# Minibinder design against a Pseudomonas phage tail assembly chaperone

Target sequence: MKYLSILEGEVVSVFACPQSPEFWPGIVEVEDNDPRYLAFLNRRLPAGQNDDRVWRDAKLAEMAWLRDRHRDQVEMGIDTTLDAQQYSALMVYIQALRDWPQASEFPQIEHRPAAPEFLVQPGRSA

Starting minibinder: QIEKKLQEYFRELKKNPPKKYSEEDYFDVFFYDKNDELLAELGAKEVTLENAKKIAEAQGLDIKKGEKSLVLTLDDNGEIISAQAYPAKSR

Co-folded model of the target and the binder:
């Protein structure tokens, strides 16, 4: 779960742990893949050390949702959306994302950890 | 312990908020754990440059002209073990 501070309809801060409504009156609890949370992380688009950490944080949040879905499906005893090889590749990618800001190639966009092919989103209408 | 320290940092960052926000007051603060996972990101409408400078100066960091963000890494006890500042969104 993630926690969003919303002011006048806009997300202005985000937290990984619960926050007091007395200190953060607009605080809301959302899932890790909530579109507002991801949009807030992605609001910094261009390349750079600070911006590429922001890119990495957004990507890691998206991947964490997929990991959590798989874990939930296993716990529920239902067919998982990812097979075992796909889930293993996802976890390798998550770790590569965690390590990215410490890599010698950081923040060069061309050297970002590559997502497994099955995680590349199907085409959007262009 | 880390959560209590985070609340202390949040209180310091939100002290004496300006009555009116301006683009010159824009400043983001990022908190990471020792595994480089994001704990919190406070946007410009919730922090002031002056309050961010106080935290940075306590860590020996002088926030330079043109820098608009502060990245802090905390240990498991909530103590700051790294502080770095960066320019505004690089576009």
């Amino acid at each position: 779960m993630k926690y969003l501070s919303i002011l006048e309809g806009e997300v202005v801060s985000v937290f990984a742990c619960p926050q007091s409504p007395e200190f953060w009156p607009g605080i809301v609890e959302v899932e890790d893949n909530d579109p507002r949370y991801l949009a807030f992380l992605n609001r910094r688009l261009p390349a750079g050390q600070n911006d590429d950490r922001v890119w990495r944080d957004a990507k890691l949040a998206e991947m964490a949702w997929l990991r959590d879905r798989h874990r939930d499906q296993v716990e529920m005893g239902i067919d998982t959306t990812l097979d075992a090889q796909q889930y293993s590749a996802l976890m390798v990618y998550i770790q590569a994302l965690r390590d990215w800001p410490q890599a010698s190639e950081f923040p060069q966009i061309e050297h970002r950890p590559a997502a497994p092919e099955f995680l590349v989103q199907p085409g959007r209408s262009a | 312990q880390i959560e209590k320290k985070l609340q202390e940092y949040f209180r310091e960052l939100k002290k004496n908020p300006p009555k009116k926000y301006s683009e010159e007051d824009y400043f983001d603060v990022f908190f990471y754990d020792k595994n480089d996972e994001l704990l919190a990101e406070l946007g410009a409408k919730e922090v002031t440059l002056e309050n961010a400078k106080k935290i940075a100066e306590a860590q020996g960091l002088d926030i330079k002209k043109g820098e608009k963000s502060l990245v802090l890494t905390l240990d498991d006890n909530g103590e700051i073990i790294s502080a770095q500042a960066y320019p505004a969104k690089s576009r």

All structures here were modelled, and the effects on binding were predicted from those models rather than measured.

## Strand 2 and the target's V14 and F40

The first step, E41L, made predicted binding stronger. In the binder's second strand, E41 had paired its backbone with target V14, packed on F40 and formed a salt bridge with R43. Leucine kept the pairing and the F40 contact, and traded the salt bridge for packing against R44. The pose shifted too: binder F30 left target V54 for L45 and P46, binder Y86 reached P46, and binder Y32 lost target D57. A nonpolar side chain probably suited the surface beside F40 better than a charged one. This design became the reference, the best so far, on which the next step was built.

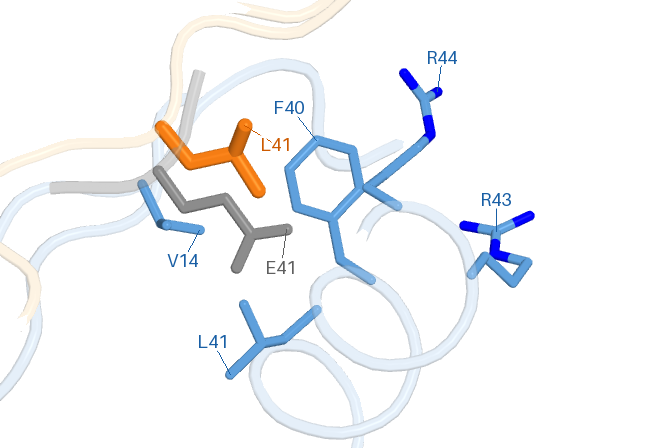
E41L near target V14, F40, R43 and R44, with the old side chain in gray, the new one in orange and target residues in blue. Dashes in these pictures mark polar contacts in a single prediction; the description keeps to bonds found in a majority of the models.

## Strand 3, helix 1 and the binder's loops

K68R left predicted binding about the same. Neither lysine nor arginine had a steady target contact from this position in strand 3, and the positive charge was preserved. The reference kept K68.

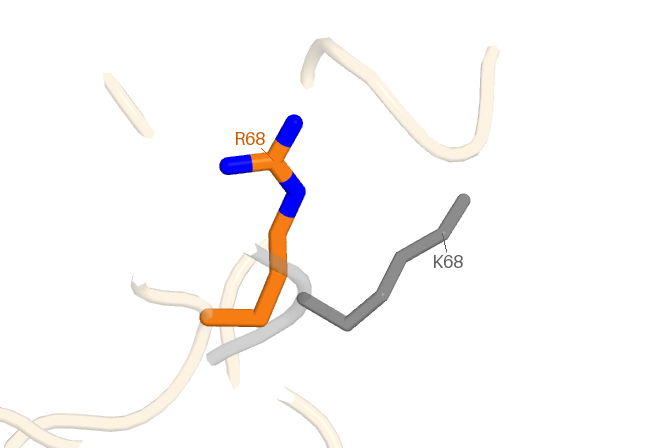
K68R, with no target residue near enough to draw.

With K15V+E46Q, predicted binding became stronger. Binder position 15, in helix 1, made no lasting contact before or after. In the loop following strand 2, Q46 lay against target V12 and W24 just as E46 had. A neutral amide may have been easier to bury against these nonpolar residues than a carboxylate, but neither change was tried alone. Both entered the reference.

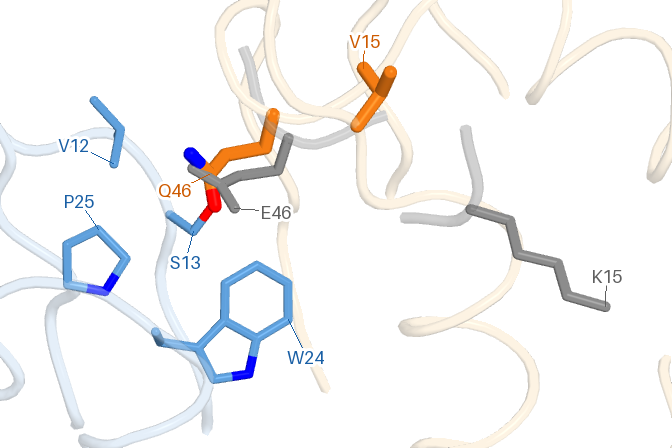
K15V+E46Q, shown with target V12, S13, W24 and P25.

E37D made no appreciable difference to predicted binding. This binder loop residue had formed a salt bridge with target R98 in the starting design, but by now it had no stable partner, and the shorter aspartate found none either. E37 stayed.

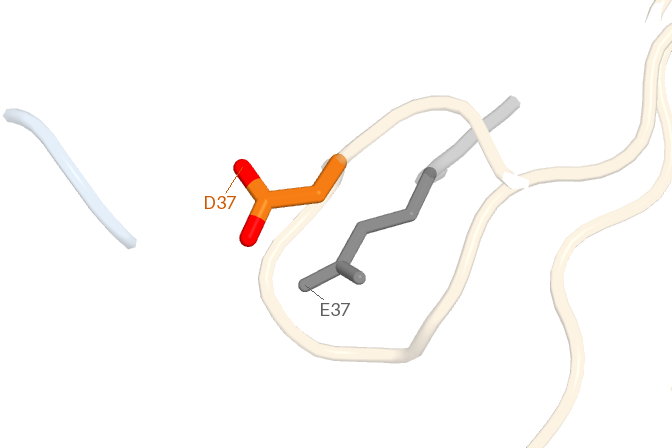
E37D, with no target residue within drawing range.

Predicted binding was much weaker after N35Q. Binder N35, in the same loop, had no steady target contact, yet the glutamine variant could not be placed on the target with confidence. Asparagine often supports tight turns, so the loop's shape may have depended on it, though the contacts could not show this. The change was dropped.

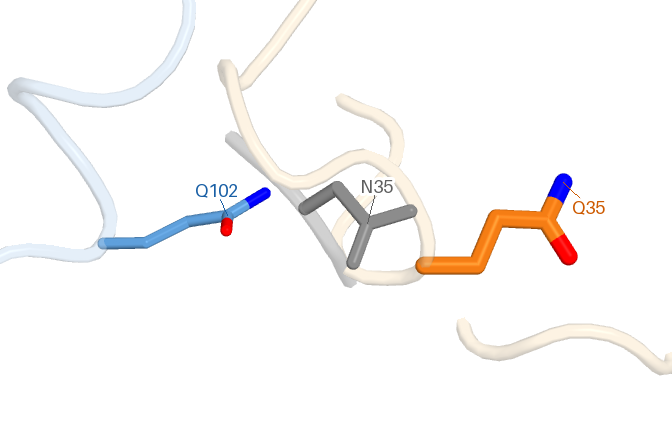
N35Q near target Q102, with the variant laid onto the earlier design's pose.

## Helix 1 and the target's F15, Q19 and W24

F10M+K19E gave stronger predicted binding. Binder M10 packed on target F15 and W24, as the phenylalanine had, while loop position 19 had no regular contact with either charge. Elsewhere, binder D36 gained packing on target R56, T73 packed on target Q102, and Q84 hydrogen-bonded to the Q102 backbone. Flexible methionine may have fitted the two aromatic rings more comfortably, although its share could not be separated from that of K19E. Both changes were carried forward.

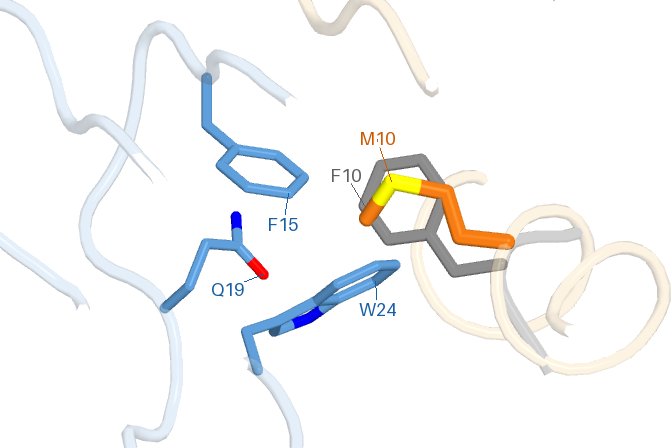
F10M beside target F15, Q19 and W24, with the old binder laid onto the new pose.

Q7R also led to stronger predicted binding and joined the reference. Binder Q7, in helix 1, had hydrogen-bonded to target Q19, which the arginine only grazed, and binder D36 lost its packing on target R56. The contacts did not account for the gain.

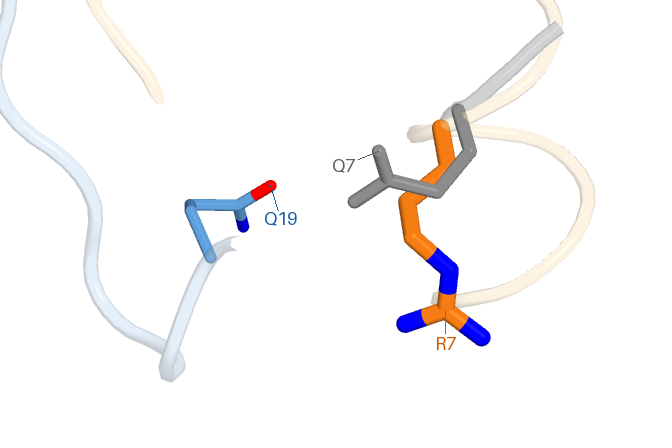
Q7R next to target Q19.

## Strand 4 and the target's P46 and F106

For Y86S, predicted binding was much weaker. Binder Y86, in strand 4, had packed on target P46 and hydrogen-bonded to the backbone of F106. Serine made a hydrogen bond to target Q49 instead, and binder K89 lost its bond to the target's N42 backbone. The small side chain presumably could not replace a ring that both covered the proline and held a hydroxyl far out. Tyrosine was retained.

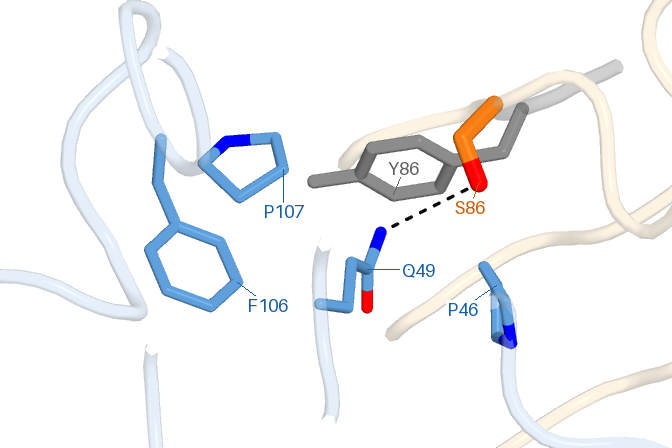
Y86S among target P46, Q49, F106 and P107.

## Helix 1, helix 2 and the connecting loops

M10F+D62E resulted in weaker predicted binding and was set aside. The restored phenylalanine packed on target F15 and W24 like methionine, and binder loop position 62 had no steady contact in either form. Binder D36 regained packing on target R56, but the backbone of binder K34 lost its hydrogen bond to target Q102. The result agreed with a preference for methionine without isolating it.

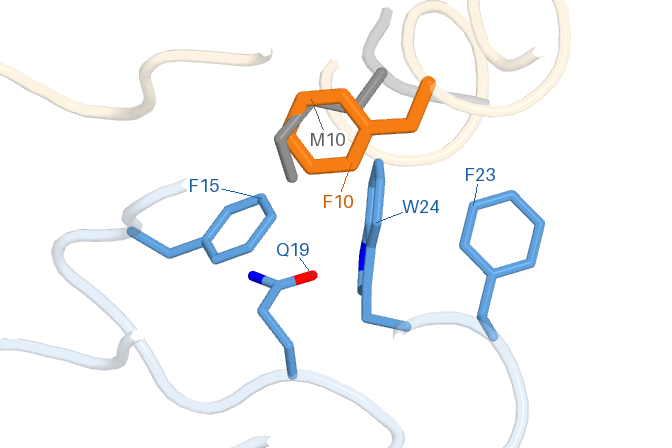
M10F with target F15, Q19, F23 and W24.

After R11V, predicted binding was much weaker, so R11 stayed. Both side chains packed from helix 1 onto target F23, but with valine, binder S82 and Y86 lost their hydrogen bonds to the target backbone at Q102 and F106. Arginine's long, flat-ended side chain can cover an aromatic ring more fully, and valine is less suited to a helix. Either difference might have altered how the binder sat.

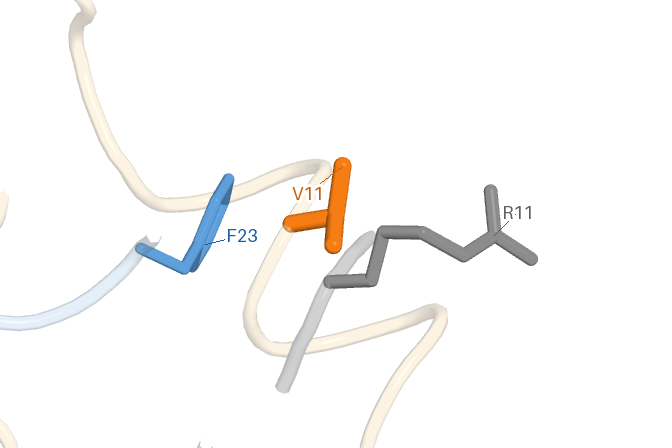
R11V against target F23.

Predicted binding came out weaker for M10F+L49K. Position 10 again kept its contacts with target F15 and W24, and position 49, in the binder's helix 2, had no persistent contact as leucine or lysine. The bond from the binder's K34 backbone to target Q102 disappeared again. Neither change was kept.

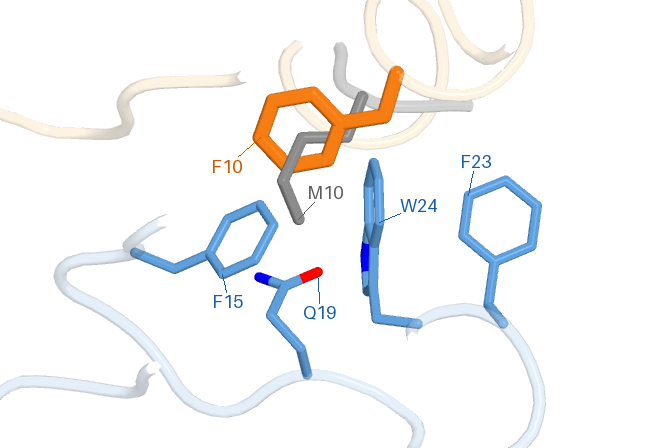
M10F alongside target F15, Q19, F23 and W24.

Tried on the current reference, E37D gave weaker predicted binding and was discarded. Neither acid held a target contact, so the interface offered no explanation. The same change had been neutral earlier, suggesting that its effect depended on the rest of the binder or on variation between predictions.

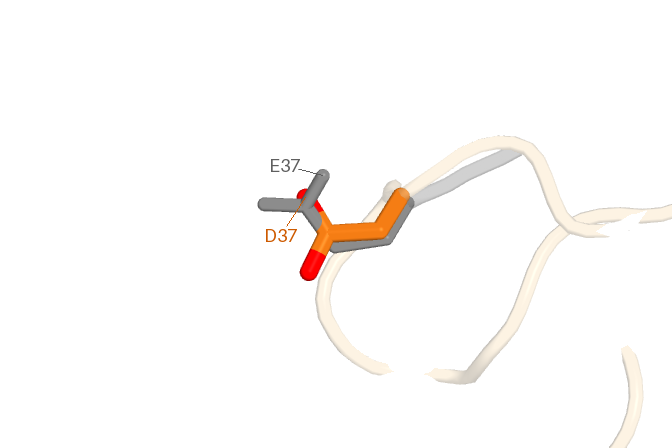
E37D, with no target residue close enough to show.

L49K alone made predicted binding much weaker. Position 49 still had no steady contact, but binder T73, S82 and Y86 lost their interactions with target Q102 and F106. The leucine may have supported the binder's own fold. However, the loss had been smaller alongside M10F, so these effects did not simply add. L49 remained.

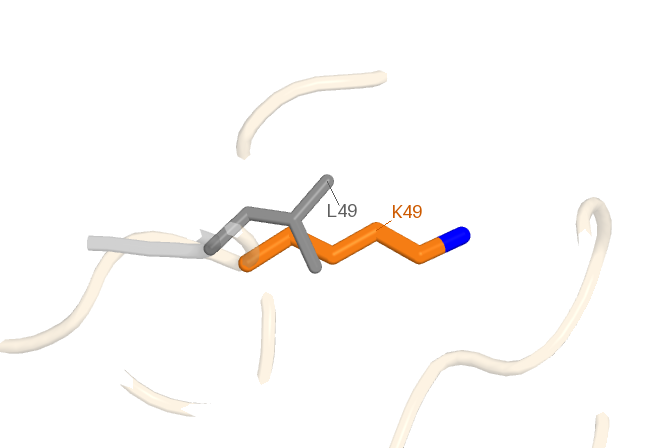
L49K, with the old binder laid onto the new pose and no target residue near enough to draw.

M10F+K68R was rejected with much weaker predicted binding. Phenylalanine met target F15 and W24 as before, and R68 found no stable partner, while binder K34, T73 and S82 all lost hold of target Q102. The earlier neutrality of K68R cast suspicion on M10F, but that result came from a different reference.

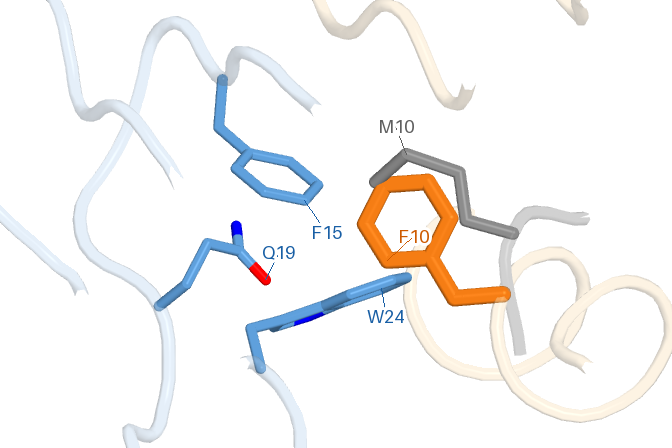
M10F near target F15, Q19 and W24.

## Strand 1 and the target's R44

D28Q produced much weaker predicted binding. Binder D28, in strand 1, had formed a salt bridge with target R44. Glutamine instead packed on target L45 and hydrogen-bonded to its backbone, and the pose moved. Binder F30 slid from L45 back to V54, Y32 regained target D57, and K34 lost target Q102. Binder D36 exchanged its salt bridge with R56 for a backbone hydrogen bond. The charge pair at position 28 had probably helped fix the binder's placement, and aspartate was kept.

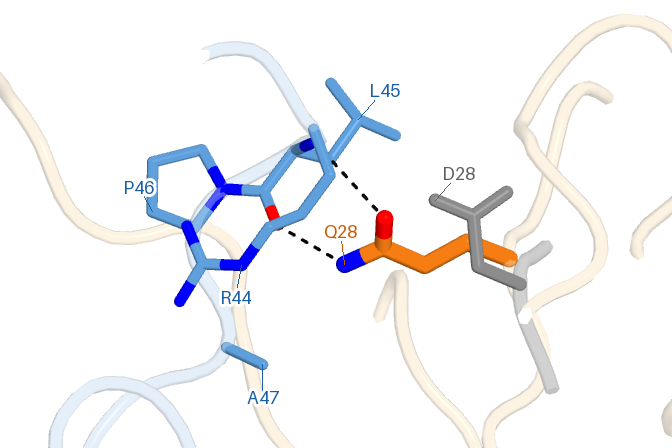
D28Q with target R44, L45, P46 and A47.

## Helix 1, strand 2 and its neighboring loops

Combining M10F+E37D left predicted binding much weaker, and the reference stood. Binder F10 packed on target F15 and W24 as methionine had, while D37 only brushed target R56. Binder A44 gained target V12, but binder L38 lost target L41, G43 lost its hydrogen bond to target S13, and T73 lost target Q102. The drop exceeded that of E37D alone, hinting that phenylalanine added to the cost.

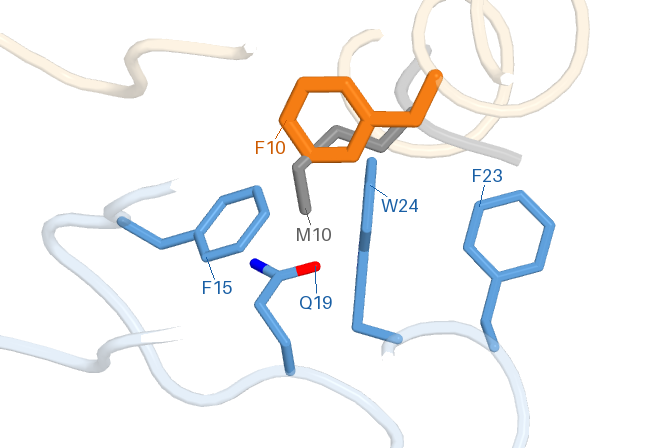
M10F facing target F15, Q19, F23 and W24.

Even the conservative L41I gave much weaker predicted binding. The binder's L41 had packed on the target's F40, L41 and R44. Isoleucine kept the backbone pairing with V14 but packed on V14 and F40, no longer reaching the other two. Binder K34 also lost target Q102, and D36 lost its R53 packing and R56 salt bridge. Branching closer to the backbone apparently put the bulk in a less useful place, so leucine stayed.

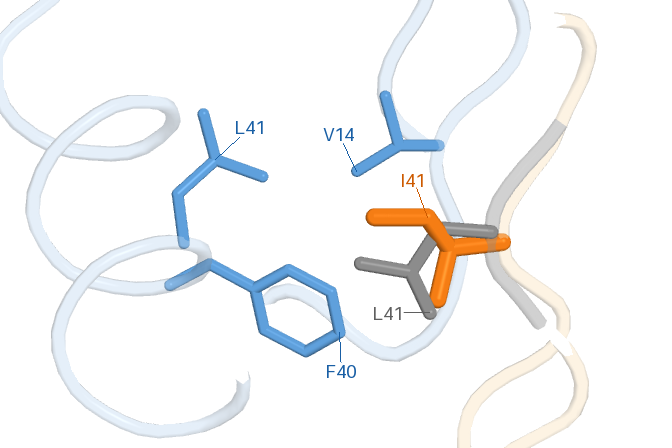
L41I with target V14, F40 and L41, the old binder laid onto the new pose.

With L41Y+K89E, predicted binding was again much weaker. Tyrosine preserved the backbone pairing and the F40 contact, but lay along target V12, S13 and V14 instead of reaching target L41 and R44. Binder K89, in the terminal loop, had hydrogen-bonded to the target's N42 backbone and packed on A47, whereas glutamate packed on R44 and L45. The pose shifted, parting binder F30 from target P46, K34 from Q102 and D36 from its R53 packing. The bulky ring, the reversed charge or both could have been responsible, and neither was adopted.

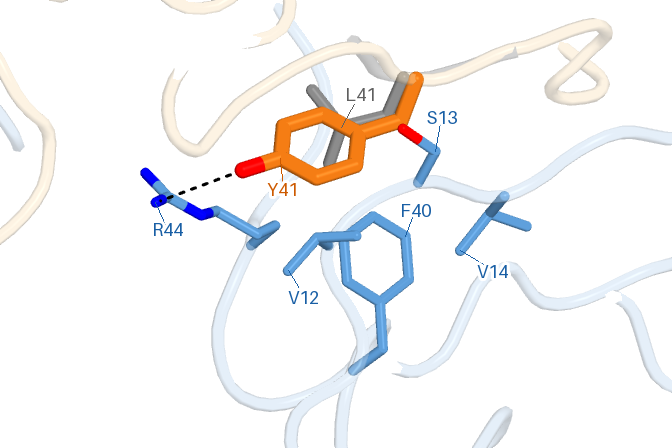
L41Y with target V12, S13, V14, F40 and R44, the old binder laid onto the new pose.

## Strand 4 and the target's P101 to F106

K20S+Q84E showed much weaker predicted binding and was not retained. Binder loop position 20 had no steady contact either way. In strand 4, Q84 had lightly touched target P101 to S104 and F106, and glutamate lost even that. Binder Y32 and D36 stopped packing on target R53, and K34 lost target Q102. A negative charge may have been unwelcome beside this uncharged stretch, but K20S could also have contributed.

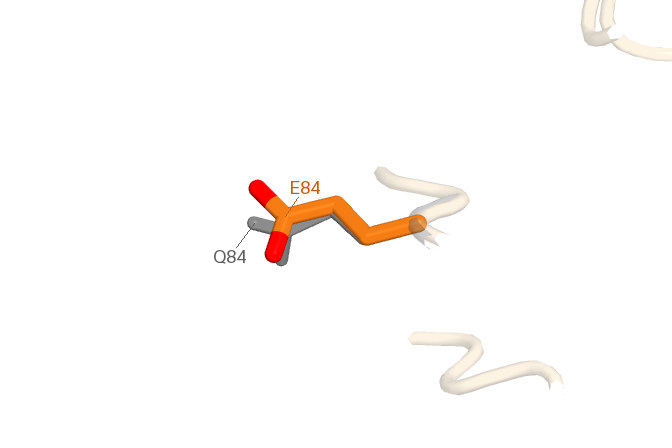
Q84E, with the old binder laid onto the new pose and no target residue close enough to draw.

## The resulting design

The best design carried Q7R+F10M+K15V+K19E+E41L+E46Q. Its predicted binding was much stronger than that of the starting design, and its interface was modelled with confidence.

Final sequence: QIEKKLREYMRELKVNPPEKYSEEDYFDVFFYDKNDELLALLGAKQVTLENAKKIAEAQGLDIKKGEKSLVLTLDDNGEIISAQAYPAKSR

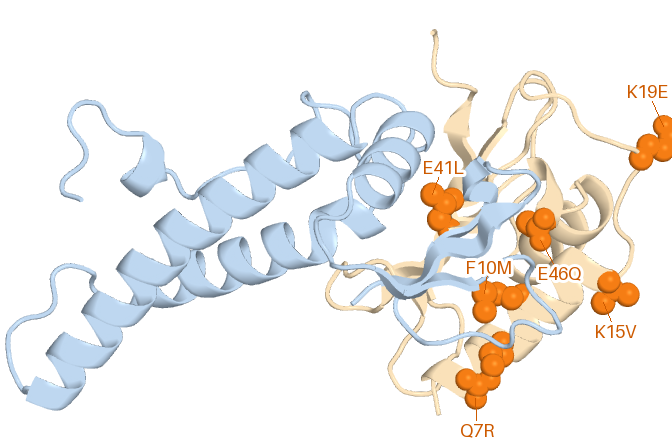
The whole final complex, with the target in pale blue, the binder in pale orange and side chains that differ from the start as orange spheres.

## What the predictions favored against this target

The predictions favored a binder that paired its backbone with the target's V12 to A16 stretch through positions 39, 41 and 43. At position 41, leucine suited the target's F40, L41 and R44 better than glutamate or isoleucine, and the variant carrying tyrosine also fared poorly.

The target's aromatic F15, F23 and W24 were best covered by long side chains from helix 1: M10, R11 and K14, supported by binder L42 and Q46. Methionine at 10 and neutral glutamine at 46 were favored only as parts of paired changes. Arginine at 7 helped without an evident contact to explain it.

The target's arginines were met by acids, with binder D28 on R44 and D36 on R53 and R56. Aromatic rings at binder positions 30 and 86 covered target P46, and Y86 also reached the F106 backbone. Binder K34, T73 and S82 held target Q102, and losing some of these contacts often accompanied weaker predicted binding.

The predictions argued against neutralizing binder D28, shrinking R11 or Y86, and moving the branch point at position 41. They also discouraged treating residues without target contacts as free to change, since replacing binder N35, L49 or, in the later reference, E37 weakened predicted binding.